Q: The target is a PDZ domain-containing protein from Polyangiaceae: MLMAAGCSASVGSIGAVLGRDNESEALHVRDVPPGLAAERAGLIPGDEILMIDGVYVRDLSSAEVRDRLRGPVGSAVELTVVRGSDVRRVRVVRGALREQEGIKPREERIVP

The starting minibinder is: MITAIELFESMKEAIKKSGDPILIFVLLRVAEHLLKENAEIILPDEYDSEDTRKFIEDFKKMSKEGKEELVKLIRELAEEYRQ

This is the structural model for those sequences.
Amino acid sequence: MLMAAGCSASVGSIGAVLGRDNESEALHVRDVPPGLAAERAGLIPGDEILMIDGVYVRDLSSAEVRDRLRGPVGSAVELTVVRGSDVRRVRVVRGALREQEGIKPREERIVP
Amino acid sequence: MITAIELFESMKEAIKKSGDPILIFVLLRVAEHLLKENAEIILPDEYDSEDTRKFIEDFKKMSKEGKEELVKLIRELAEEYRQ
């Protein structure tokens, strides 16, 4: 009965590989592995993340970015994303940390 | 300094230990971006481990020629897994 009372059972994330430019500090999506929350939310490589829950990423250290993207499984984080000339708000529902069998929505035959 | 072949072998052991062949494609994309950009990689918790962090650190220290060779090796491995 413990930790289950009104709290998520585990910590989730958005499941995207991000790159932060060392000079400009711009934050971009660099990979979207299949079966994780970023893919479900429609993020694609090349997207720039300007804000996380209304806070500009340039005001955040990389550790703070990581911390704000983490949260209870099933909770959402709101990203302000630039794609080309479009700016949009993307709601990403955090998924469970990977279990080995549950994240293979890719085409068959990538496993030996 | 670690060589491209040494890091490639270390990466293959990490992938085997993880049991997740998708990691090949994740590390390929990371390596390709690090070859082209001066950037910090922020891995999602699903792929954030001592092994993957060490891979990134070691890759960043390699010469450009070593990085290019390693990317080629990882691409070849990834192609084997696509079959």

A: All structures and binding outcomes here are computed predictions, not measurements.

Q: With binder mutations S10->I, E37->D, A39->V and D45->P, is binding tightened or loosened?

A: Tightened, the prediction suggests, so this candidate becomes the parent for further mutations. P45 trades a salt bridge with target R70 for packing against target S13 and L97, and may stiffen its loop. V39 settles against target R20, D37 keeps the salt bridge to target R30, and I10 makes no stable contact. No mutation can be credited alone.

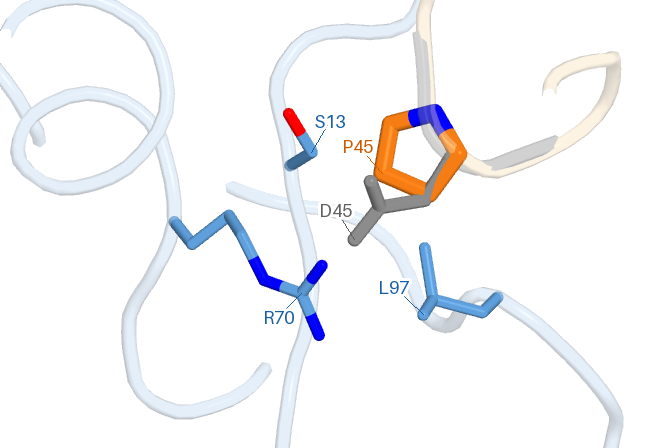
D45->P is shown with the old side chain gray, the new one orange, and target S13, R70 and L97 blue. Throughout, dashed lines are the polar contacts of just the one model drawn; the text counts only contacts that most of the models share.

Q: How's binding affected by H33->D, N38->L and I42->D?

A: Very negatively, as modelled, with no reliable placement of the binder. The parent's I42 pairs its backbone with target L18 and packs against it, so a charge there is probably costly. Hydrogen bonds from H33 and N38 are also at risk.

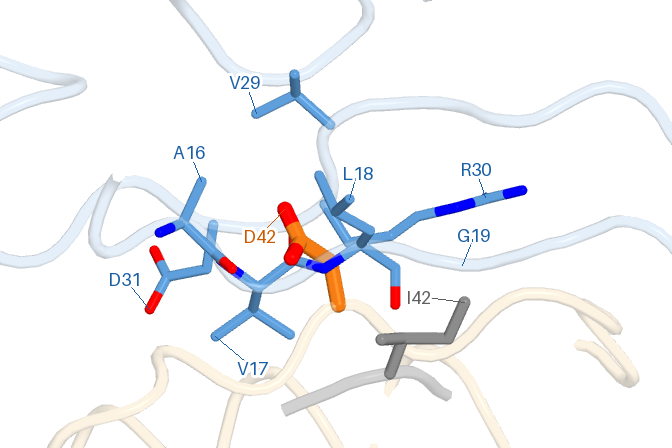
I42->D is overlaid on the parent's pose, near target V17, L18 and G19.

Q: What is the binding consequence of V39->E, E40->S, P44->T and P45->Y?

A: Decline, predicted to be large. E39 gains a salt bridge with target R30, and T44 hydrogen-bonds to target G15 and A16. But the binder shifts, and its second helix loses target D31, P33 and P34, which apparently outweighs the new bonds.

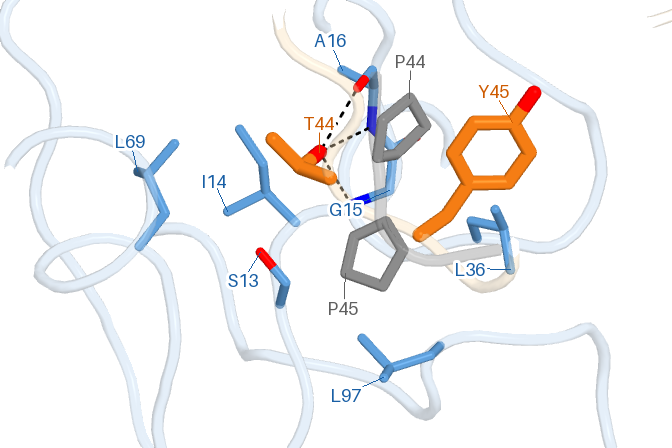
P44->T and P45->Y appear with target G15, A16 and L36.

Q: For P44->V, in which direction does binding move, if any?

A: Steeply downward in the prediction, leaving no dependable pose. The parent's P44 lies against target G15, A16 and V17. Valine is also nonpolar, so proline's ring shape or backbone constraint likely matters.

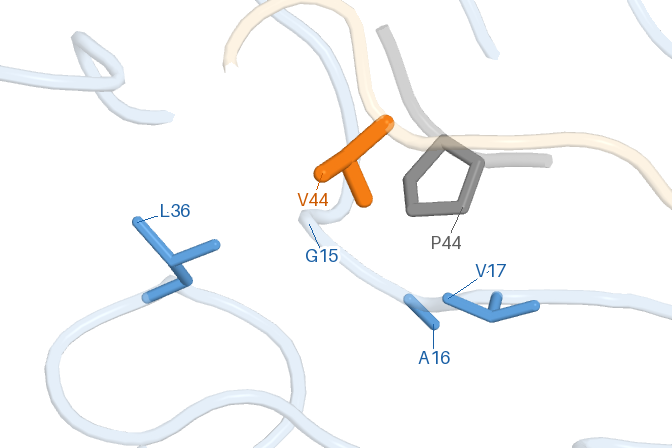
P44->V appears with target G15, A16 and V17.

Q: Do R29->V, N38->L, I41->K and D48->T give the target a stronger partner than the parent?

A: No, a much weaker one is predicted, with its placement uncertain. Valine may not reach target D31 as R29 does, and leucine cannot reproduce N38's side-chain hydrogen bond to target N22.

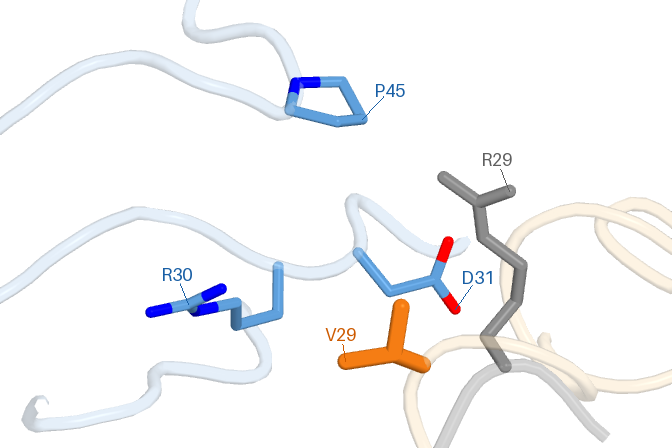
R29->V is overlaid on the parent's pose, near target R30 and D31.

Q: Do I22->L, L43->A and P45->N tighten or loosen binding?

A: They are expected to loosen it greatly, and no convincing complex emerges. Disturbed packing of I22 on target P34, or of P45 on target S13 and L97, could be responsible.

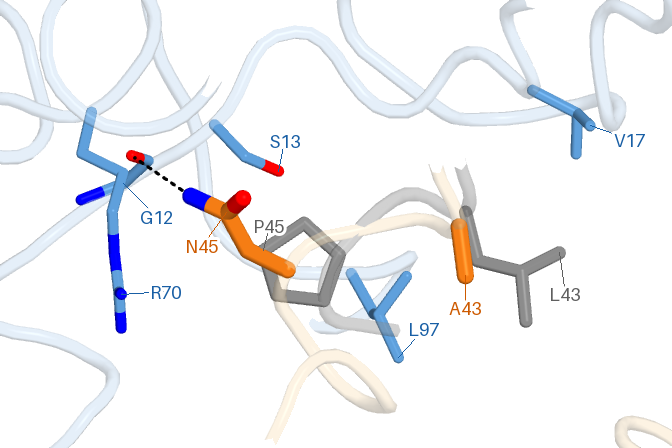
P45->N and L43->A appear with target S13, V17 and L97.

Q: How do L43->T, P44->F and Y47->L affect binding?

A: Very negatively in the prediction, with no settled pose. Losing P44 may suffice, judging by the valine candidate, though Y47's contact with target P33 is also at stake.

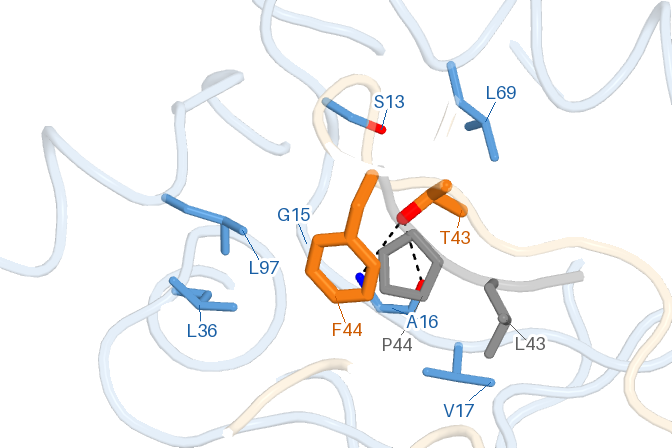
P44->F and L43->T appear with target G15, A16 and V17.

Q: What verdict describes the effect of V39->Y, I41->W and I42->Y?

A: Decline, computed to be severe, without a trustworthy pose. These residues belong to the binder strand that pairs with target L18 and R20, and bulky rings may obstruct that close backbone approach.

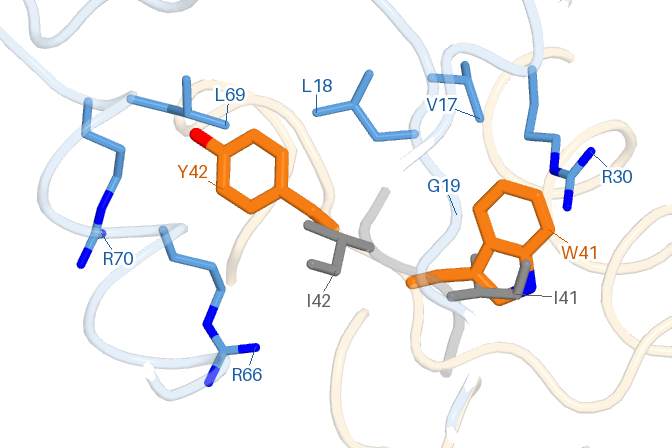
I42->Y and I41->W appear with target V17, L18 and R66.

Q: Which way, if any, does binding go with V30->F, N38->S and V39->Y?

A: Sharply downward, as modelled, and the docking is unresolved. The aromatics may crowd target V17 and R20, while serine may be too short to hold target N22.

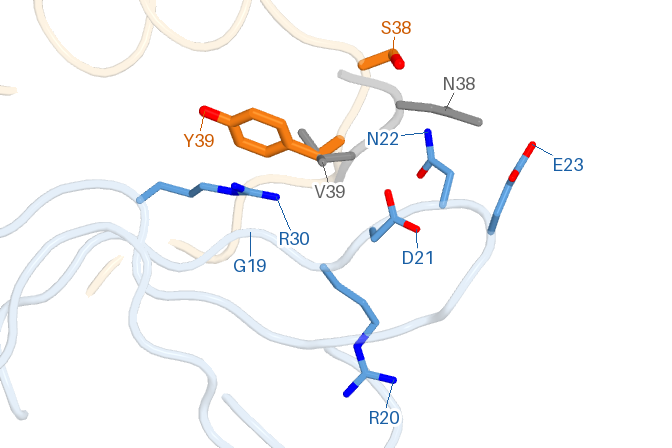
V39->Y and N38->S appear with target R20, D21 and N22.

Q: Do I22->L, V39->Y and P44->L make a stronger partner?

A: No, a far weaker one by prediction, lacking a reliable pose. Replacing P44 is again a likely cause, although altered packing against target P34 and R20 may contribute.

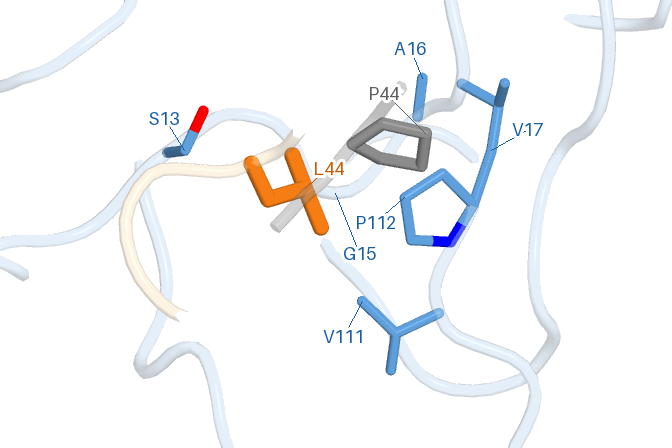
P44->L appears with target G15, A16 and V17.

Q: With H33->S, is binding tightened or loosened?

A: Tightened, by the look of the prediction, and this becomes the parent. On the second helix, histidine hydrogen-bonds to the backbone of target R30; serine also bonds to and packs against that residue. The smaller side chain may accommodate the arginine better, even though I42 stops packing against target L18.

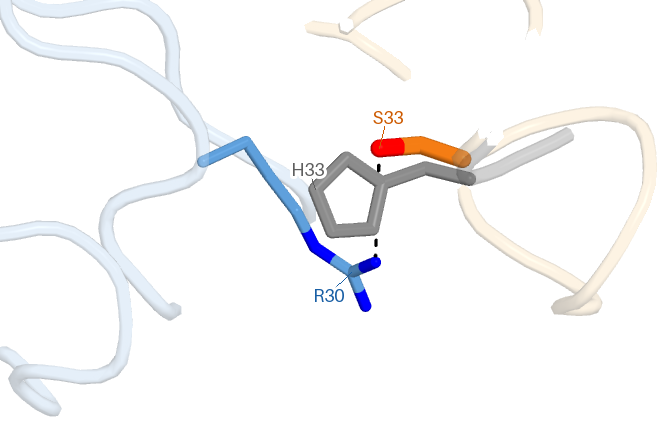
H33->S appears with target R30.

Q: How's binding affected by M1->G, E46->T and K60->Q?

A: Positively, as computed, and all three are carried forward. In the loop, T46 retains contact with target L36 and adds packing against target L97 and a hydrogen bond to its backbone. I42 regains its packing on target L18. T46 is the likeliest contributor, since G1 and Q60 make no lasting contact, but it isn't tested alone.

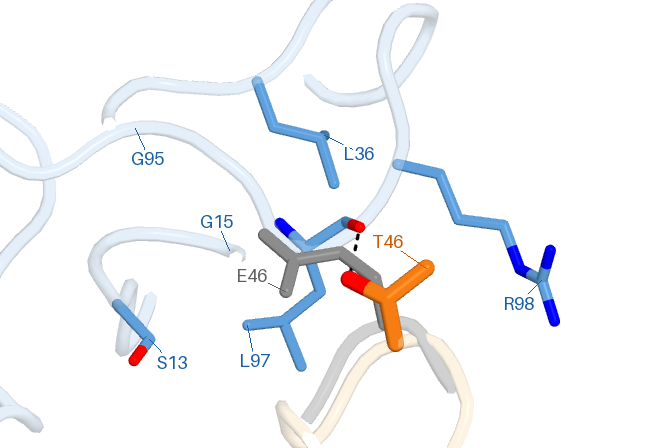
E46->T appears with target L36 and L97.

Q: What is the consequence of I5->K, E6->S and R82->E?

A: None, or nearly none, is predicted, so the parent stays. These helix positions have no steady hold on the target before or after.

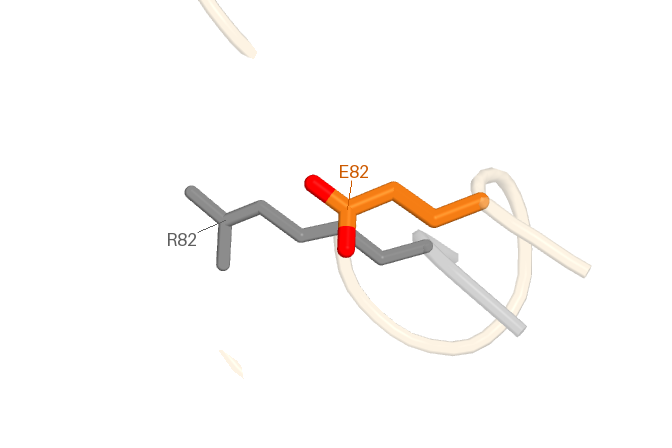
R82->E is shown with no target residue close enough to draw.

Q: For I22->W, V26->K, S33->N and E40->N, what is the direction of any change?

A: Downward: predicted binding deteriorates greatly, with no credible placement. I22 and V26 cover target P34 and P33, a nonpolar patch that may suit neither bulk nor charge. Hydrogen bonds to target R30 and S62 could also suffer.

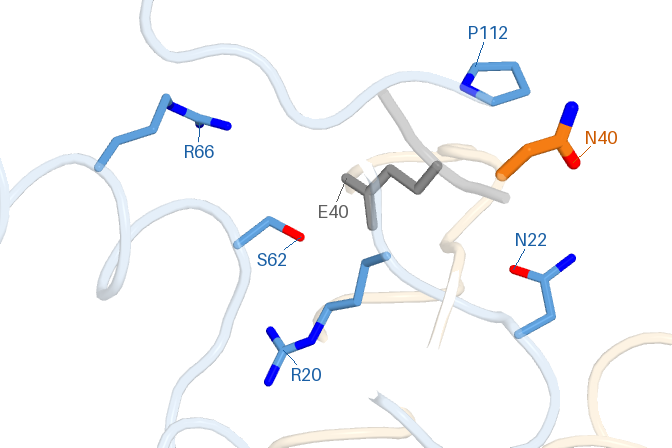
E40->N appears with target R20, N22 and S62.

Q: Would D37->Y, V39->E, I42->Y and D48->W give the target a stronger partner?

A: No, a much weaker one is expected, and its pose is uncertain. Tyrosine cannot keep D37's salt bridge with target R30, and Y42 may overfill the space among target L18, S62 and R66.

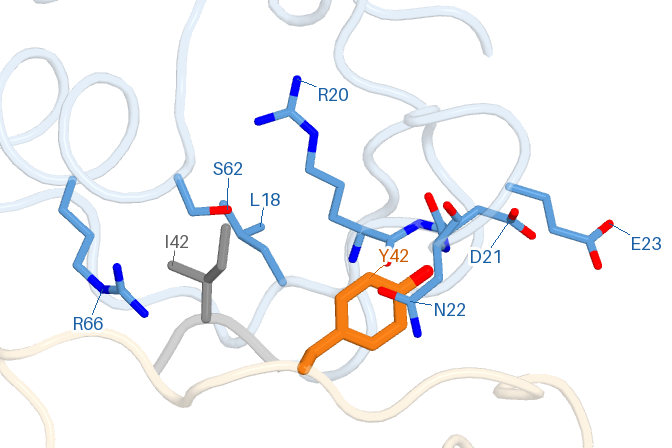
I42->Y is overlaid on the parent's pose, near target L18, S62 and R66.

Q: Is binding tighter or looser with D20->V, F25->S, E40->D and L43->F?

A: Far looser, as modelled. V20 forfeits a salt bridge with target R98. The shorter D40 keeps its backbone pairing with target R20 but loses the hydrogen bond to target S62. New packing of F43 against target V17 apparently cannot compensate.

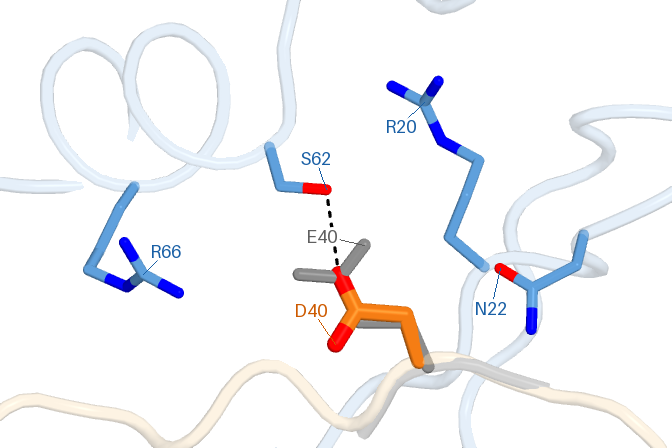
E40->D appears with target R20 and S62.

Q: How does G66->D affect binding?

A: It doesn't, really, in the prediction, and the parent is kept. This fourth-helix position makes no stable target contact either way. T46's packing on target L97 drops out at no evident cost.

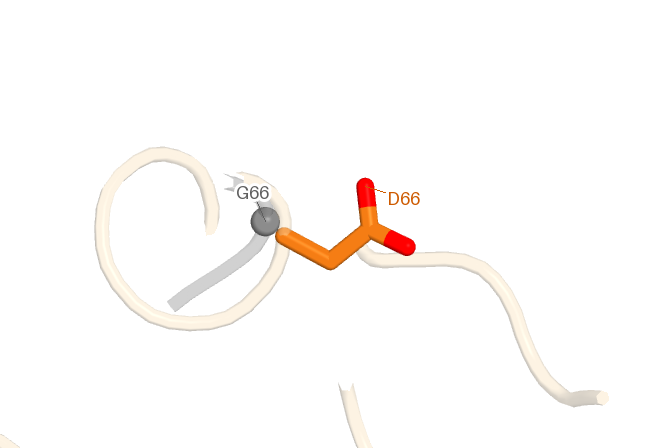
G66->D is shown with no target residue near enough to draw.

Q: What verdict sums up the effect of L7->I, F25->G, P45->D and T46->E?

A: Decline, predicted to be large. D45 restores the salt bridge with target R70, but positions 45 and 46 both let go of target L97, suggesting that this loop's fit matters more than its charge. Glycine may also destabilize the second helix, while I7 stays off the interface.

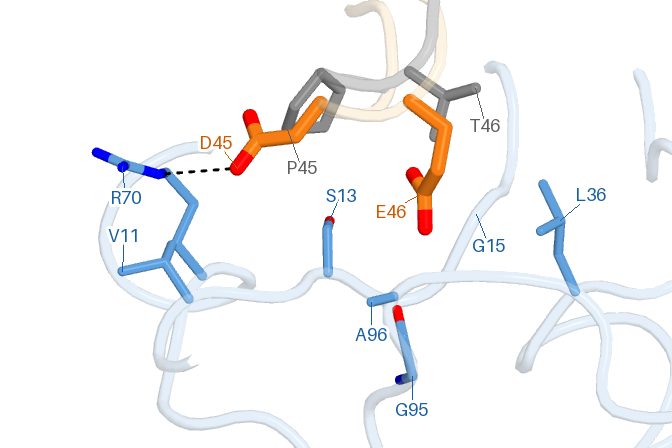
P45->D and T46->E appear with target S13, L36 and R70.

Q: Which design is best overall?

A: The parent carrying M1->G, S10->I, H33->S, E37->D, A39->V, D45->P, E46->T and K60->Q, which is predicted to bind far better than the start: GITAIELFEIMKEAIKKSGDPILIFVLLRVAESLLKDNVEIILPPTYDSEDTRKFIEDFQKMSKEGKEELVKLIRELAEEYRQ

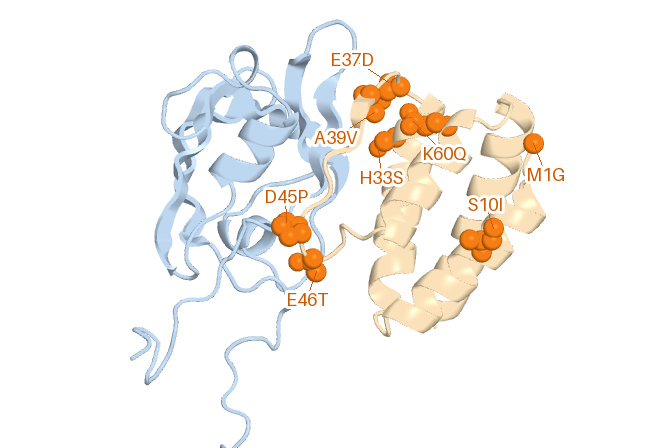
The final complex shows the target pale blue, the binder pale orange, and side chains that differ from the start as orange spheres.

Q: What does this target want from a binder?

A: The predictions favor backbone pairing of binder N38, E40 and I42 with target N22, R20 and L18. That stretch carries branched nonpolar side chains at 39 and 42, and polar ones at 38 and 40 long enough to reach target N22 and S62. In the following loop, they favor P44 against target G15 to V17, P45 and T46 against target L97, and Y47 on target P33.

On the second helix, they favor nonpolar I22 and V26 over target P34 and P33, R29 beside target D31, and small, polar S33 beside target R30. Acidic D20 and D37 pair with target R98 and R30.

Among these positions, only P44 and S33 are backed by single mutations; the rest is inferred from contacts and combined changes. The predictions argue against replacing P44, loading the strand with aromatics, putting a charge at 42, or gaining polar bonds at the expense of helix packing.